Biochemist: The target is a phosphoesterase from Bacillota: MKLIIVSDTHLRVERLIHRISEIENVDMILHLGDMVRDANTIAKRLGKKVIEVKGNCDMTGDKIPITRQLIWQNKKILMTHGHEYNVKTSLNRLFYKALESQPDIVLFGHTHMPMQETLGGILFLNPGSATYPREFRMPSFGVLDYINGEIVTDIITF

The starting design is a 66-residue minibinder: QRARVPDLDPTVAEVLDDYLDFAERQGDTSVDLPELTRFVVENAPRIAAARAARRAAGDPGFEELN

This is the structural model for those sequences.
Amino acid sequence: MKLIIVSDTHLRVERLIHRISEIENVDMILHLGDMVRDANTIAKRLGKKVIEVKGNCDMTGDKIPITRQLIWQNKKILMTHGHEYNVKTSLNRLFYKALESQPDIVLFGHTHMPMQETLGGILFLNPGSATYPREFRMPSFGVLDYINGEIVTDIITF
Amino acid sequence: QRARVPDLDPTVAEVLDDYLDFAERQGDTSVDLPELTRFVVENAPRIAAARAARRAAGDPGFEELN
Repeated sequence: MKLIIVSDTHLRVERLIHRISEIENVDMILHLGDMVRDANTIAKRLGKKVIEVKGNCDMTGDKIPITRQLIWQNKKILMTHGHEYNVKTSLNRLFYKALESQPDIVLFGHTHMPMQETLGGILFLNPGSATYPREFRMPSFGVLDYINGEIVTDIITF
Repeated sequence: QRARVPDLDPTVAEVLDDYLDFAERQGDTSVDLPELTRFVVENAPRIAAARAARRAAGDPGFEELN
């Protein structure tokens, strides 16, 4: 059972879609915003459920929330694009939110820089940008894999 | 090294402990005494109250995915 974590696709998803199609046992895809329009394209092309949050470039008044709090495999997931927490400057405000809701996993984007790190018993994962990575990095996305009662994480470049 | 805090509410102390765990793991040695004091006075009680409210409501903020 796998969740694919994508962010900051910015209207260019063809390489991403092709790369995800090579992965077996994908249950669904979490899109962290910029742009939620891409989530619909990905869902249609892959025939997979996509759950999304709005990013800072998502300017239409649709019903997609800025933050979601989900349970997957008995793990609490906080997912956000991260712009409302100023994650480009520091993670402090996102930490305060995590202190309130006490998730097991925090998924965030916006920085276009991949990250996976456990801080205070909470797994923080940023998949990076699937399209426009920073500083000559490759495009990337994240994977959450539930194996034998444990969450295994990875960042895949393509 | 923590100064004596004889009457700190246990729920606030729990929040403070969690905050310090995050700061330590992040490797942030820039957390100075004024910043820590502001967290304890201004944020920790609010966060403790938010935790209590969520538990009293049965933790309704998280939705089952699947």

Where do they meet?

Structural biologist: The structures and binding effects here are all computed, not measured. Binder helix 1 touches target L119, and helix 2 lies against target Y96, L99 and Q102. The binder's tail pairs its backbone with the target strand at Q69 and I71, with binder F62 and L65 packed alongside.

Biochemist: We begin with S30T, in a binder loop. What does the serine touch, and how does threonine fare?

Structural biologist: The serine has no consistent partner. Predicted affinity increases, and S30T joins the reference, our best design so far. T30 hydrogen-bonds to target N92 through both backbone and side chain, and the binder repositions, bringing its E35 against target Y96. The branched threonine may steady the loop in a shape that suits N92.

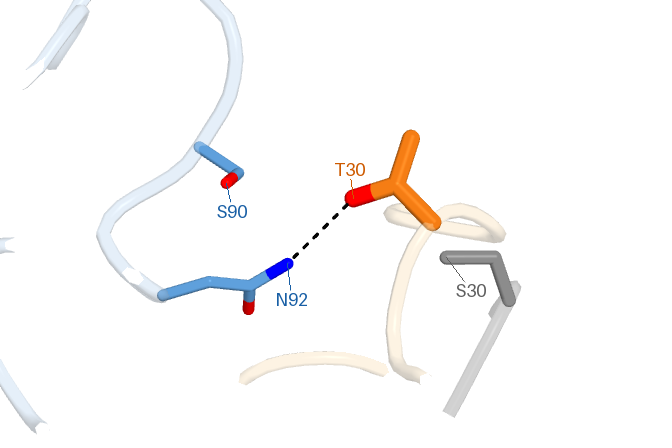
S30T near target S90 and N92, with the old binder overlaid on the new pose, the old side chain gray, the new one orange and target residues blue. Only one of the repeated predictions is pictured each time, with dashes for its possible hydrogen bonds; a bond that most other predictions lack is treated as absent in the text.

Biochemist: What about D18S in helix 1? The aspartate rests against target G120 and hydrogen-bonds to its backbone.

Structural biologist: That mutation is expected to help, and it is carried forward. Serine keeps the hydrogen bond without the packing. A small, neutral hydroxyl probably suits this stretch of backbone better than a carboxylate, which is costly to shield from water.

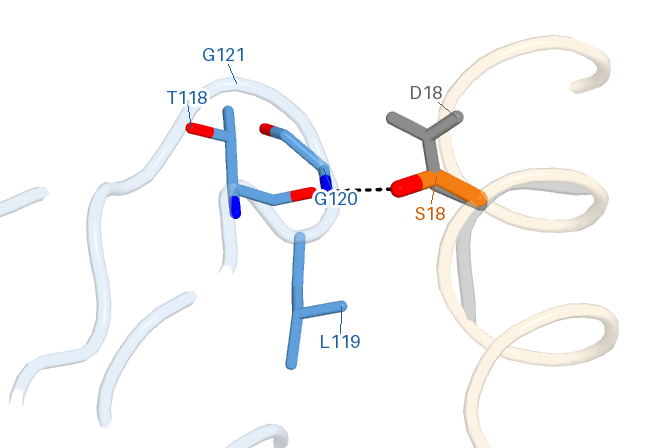
D18S beside target T118, L119, G120 and G121.

Biochemist: F22Y adds a hydroxyl to a helix 1 ring that sits among target L91, M115, E117 and L119. What happens?

Structural biologist: Predicted affinity decreases sharply. Tyrosine keeps the other partners but loses L91, and the binder moves. I infer that this largely nonpolar patch accommodates the hydroxyl poorly.

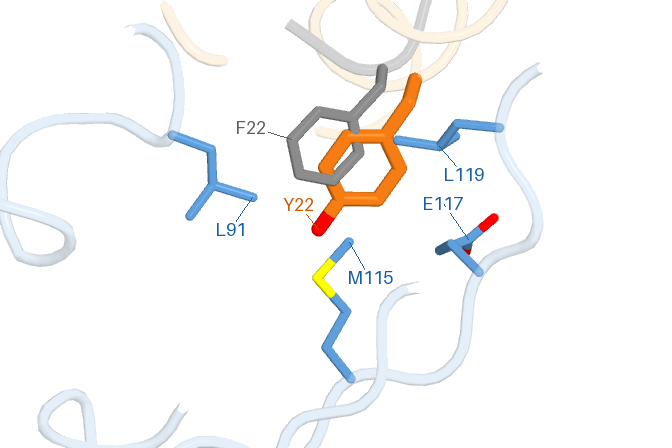
F22Y among target L91, M115, E117 and L119.

Biochemist: In helix 2, binder R46 hydrogen-bonds to the backbone of target E100. How does R46H compare?

Structural biologist: It is about level by the score, so arginine stays. Histidine preserves that bond and adds packing against target Q102, while binder F39 loses touch with target L99. The gain and loss may offset each other.

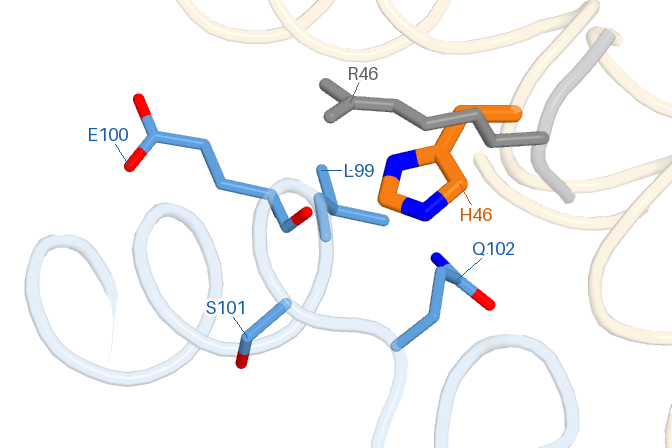
R46H alongside target L99, E100, S101 and Q102.

Biochemist: The next round is D32Y, at a loop aspartate that only grazes target Y96.

Structural biologist: It is inferior by the score. The tyrosine finds no lasting partner. Elsewhere, the gains include a salt bridge from binder R46 to target E100, while binder A50 leaves target Q102. These contacts don't readily explain the decline.

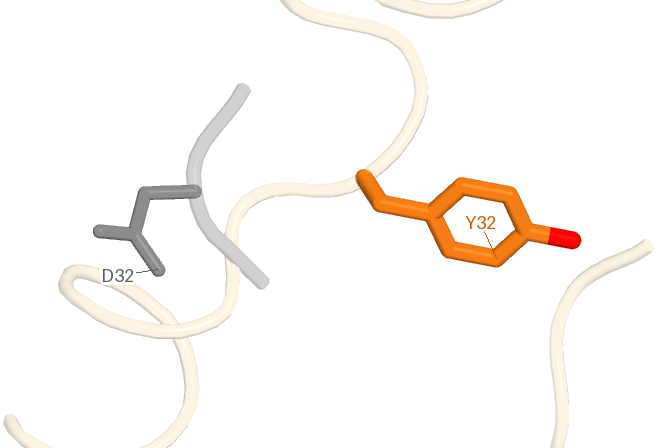
D32Y with the old binder overlaid on the new pose and no target residue near enough to draw.

Biochemist: And R46K, replacing the arginine that bonds to target E100's backbone?

Structural biologist: Predicted affinity is essentially unchanged, and the reference stands. Lysine only brushes target E100 and Q102. With histidine keeping the hydrogen bond and lysine dropping it, to similar effect, that bond seems to contribute little.

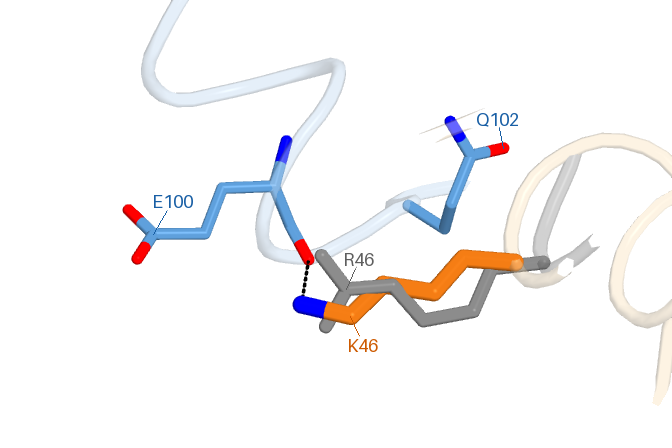
R46K near target E100 and Q102.

Biochemist: Binder V15, in helix 1, lies against target F95 and G120. What does V15K do?

Structural biologist: It is expected to hurt. Lysine reaches target L99 and I122 and hydrogen-bonds to the G120 backbone, but gives up F95, and binder Y19 loses target L119. Despite gains elsewhere, trading compact hydrophobic packing for a charge near nonpolar residues probably costs more than it returns.

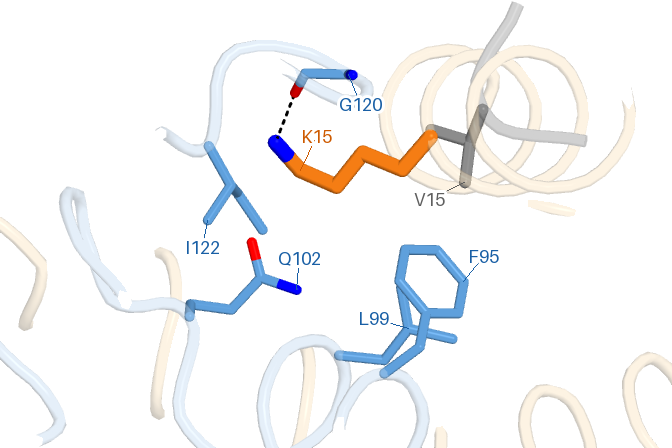
V15K with target F95, L99, Q102, G120 and I122.

Biochemist: How about L36N? That helix 2 leucine contacts target F95 and Y96.

Structural biologist: By the score, it is far inferior. Asparagine retains Y96 but loses F95, and nearby contacts rearrange, with binder F39 leaving target L99. A shorter, polar side chain likely cannot match leucine's fit against the aromatic pair.

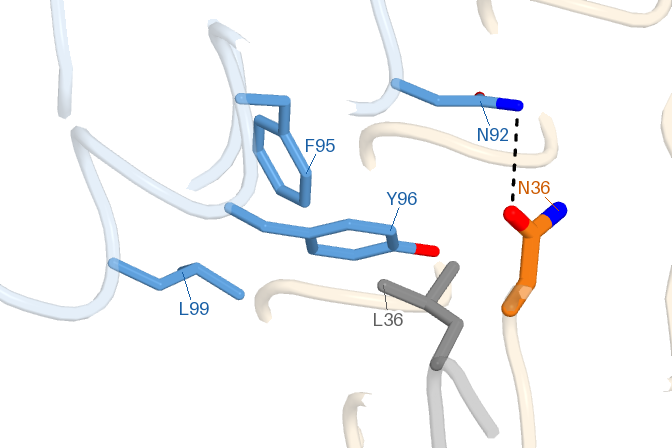
L36N facing target N92, F95, Y96 and L99.

Biochemist: R25H changes a helix 1 arginine that forms a salt bridge with target E117. What is the result?

Structural biologist: A large decrease in predicted affinity. Histidine settles against target L119 instead, the binder shifts, and its Y19 and T30 lose hydrogen bonds to target N92. Histidine is shorter and mostly neutral, so it probably cannot supply a charge pairing that helps position the helix.

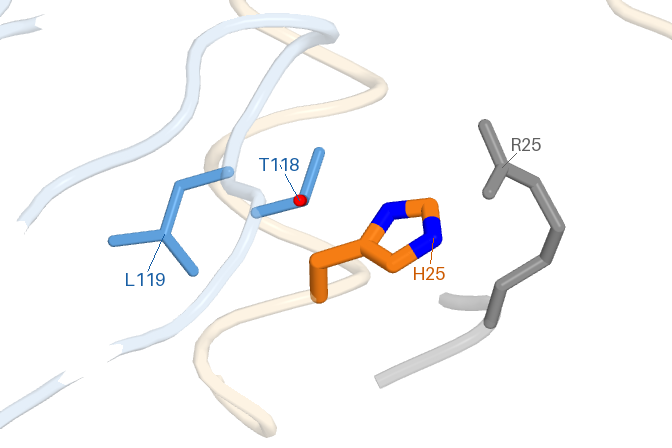
R25H near target T118 and L119, with the old binder overlaid on the new pose.

Biochemist: Back at the leucine against target F95 and Y96, what does L36Y give?

Structural biologist: Predicted affinity decreases. Tyrosine touches both rings, but binder V15 loses its contact with F95, and new contacts at the binder's N-terminus don't make up the difference. The larger ring may disturb how the helices share F95.

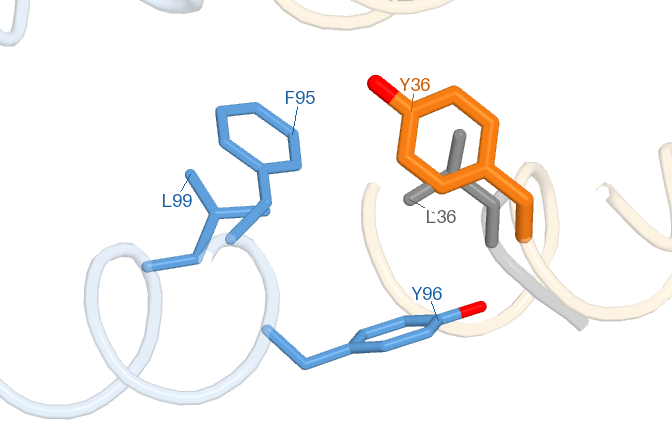
L36Y beside target F95, Y96 and L99.

Biochemist: Binder E35, in helix 2, leans on target Y96. What about E35D?

Structural biologist: It is expected to hurt badly. The variant cannot be placed reliably on the target, so its contacts are unknown. Since the charge is unchanged, glutamate's extra reach or its greater tendency to form a helix may be what matters.

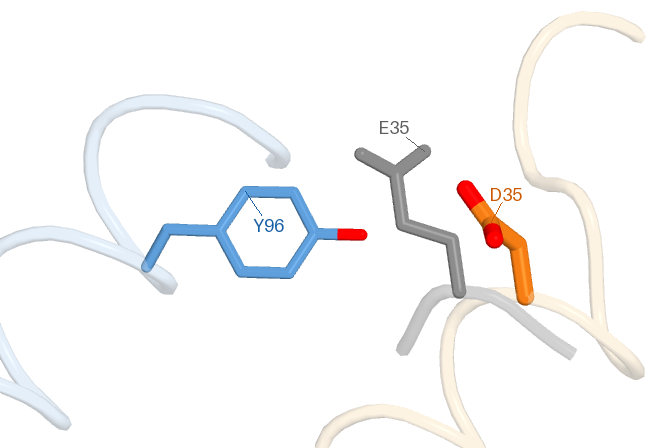
E35D near target Y96, with the variant overlaid on the earlier design's pose.

Biochemist: Then L36F, again replacing the leucine that meets target F95 and Y96?

Structural biologist: That design is far inferior by the score. Phenylalanine contacts target N92 and F95 but leaves Y96. The binder is displaced, its F22 losing target L91 and its T30 a hydrogen bond to N92. Taken with asparagine and tyrosine, this suggests the position needs leucine's shape as well as its hydrophobicity.

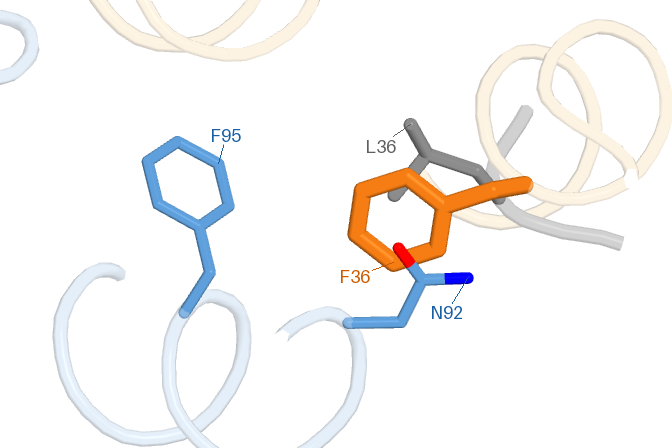
L36F by target N92 and F95, with the old binder overlaid on the new pose.

Biochemist: What happens with F22P, at the ring that packs among target L91, M115, E117 and L119?

Structural biologist: Predicted affinity decreases steeply, and no trustworthy bound arrangement emerges. Proline removes the ring and lacks the backbone NH that helical hydrogen bonding uses, so it could damage both the packing and helix 1 itself.

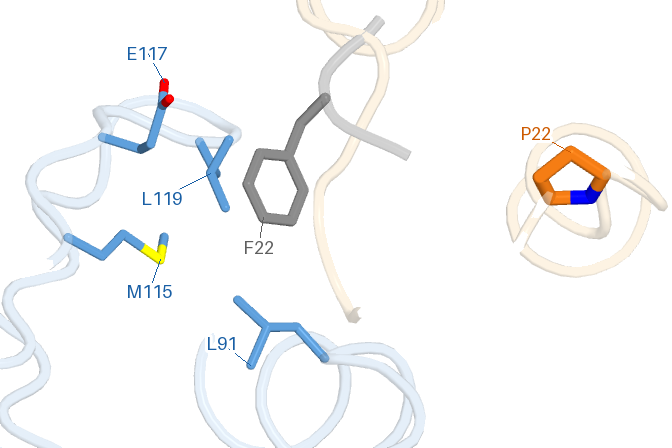
F22P with target L91, M115, E117 and L119, the variant overlaid on the earlier design's pose.

Biochemist: Binder V40, in helix 2, makes only glancing contact with target L99. How does V40E fare?

Structural biologist: It is expected to hurt a great deal, and the binder's placement becomes uncertain. So slight a contact doesn't explain that. Perhaps valine supports the binder's own core, where a charge would be disruptive.

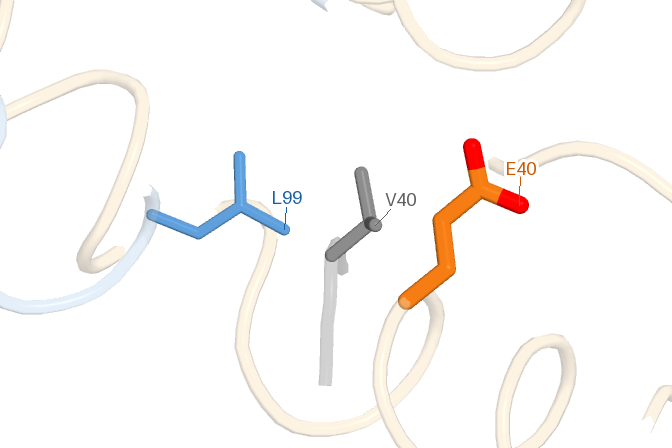
V40E near target L99, with the variant overlaid on the earlier design's pose.

Biochemist: V31I adds a carbon to a loop valine that just brushes target N92. What follows?

Structural biologist: The variant is much inferior by the score, with no dependable binding geometry. The contacts offer no clear cause, though the loop may have little room for extra bulk.

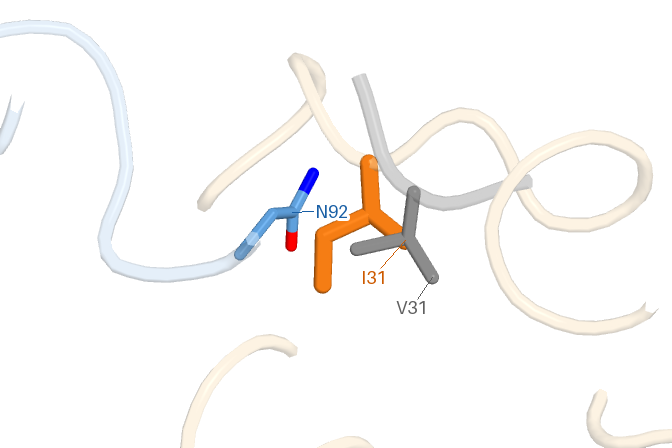
V31I next to target N92.

Biochemist: Binder F39, in helix 2, lies across target Y96, L99 and E100. What does F39R do?

Structural biologist: Predicted affinity increases greatly, making this the reference. Arginine still packs against Y96 and now forms a salt bridge with E100. Binder N43 picks up target L99, and binder F62 gains target S101. Arginine likely suits this spot because it can lie along an aromatic ring while pairing with the neighbouring acid.

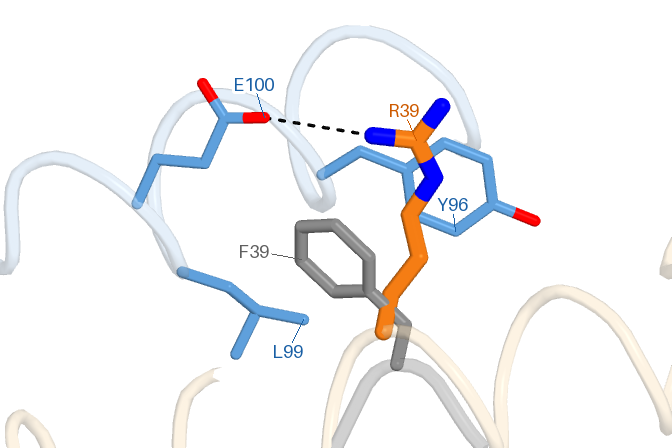
F39R with target Y96, L99 and E100.

Biochemist: Which design comes out best overall?

Structural biologist: S30T+D18S+F39R, which is far superior to the start by the score and has a confidently predicted interface. Its sequence is: QRARVPDLDPTVAEVLDSYLDFAERQGDTTVDLPELTRRVVENAPRIAAARAARRAAGDPGFEELN

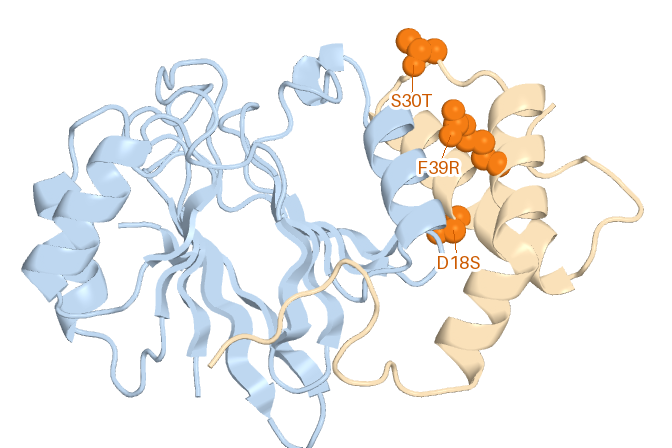
The whole final complex, with the target pale blue, the binder pale orange and the side chains changed by S30T+D18S+F39R as orange spheres.

Biochemist: So what does this target want from a binder?

Structural biologist: The predictions favor closely fitted hydrophobic packing bordered by specific polar partners. On the binder, that means compact V15 and L36 against target F95, and an unsubstituted F22 ring among target L91, M115 and L119. Around them, they favor a small hydroxyl at binder position 18 for target G120, threonine at 30 for target N92, glutamate at 35 against target Y96, and arginines at 25 and 39 for target E117 and E100.

Binder Y19 and the tail, with its hydrophobic F62 and L65 and its backbone pairing, also carry the modelled interface, although no round tests them. Binder position 46 tolerates histidine or lysine.

The predictions argue against new charges at binder positions 15 and 40, polar or aromatic replacements at 36, tyrosine at 22 or 32, and proline at 22. They also favor keeping V31 and the full length of E35, where even a single carbon makes a large computed difference.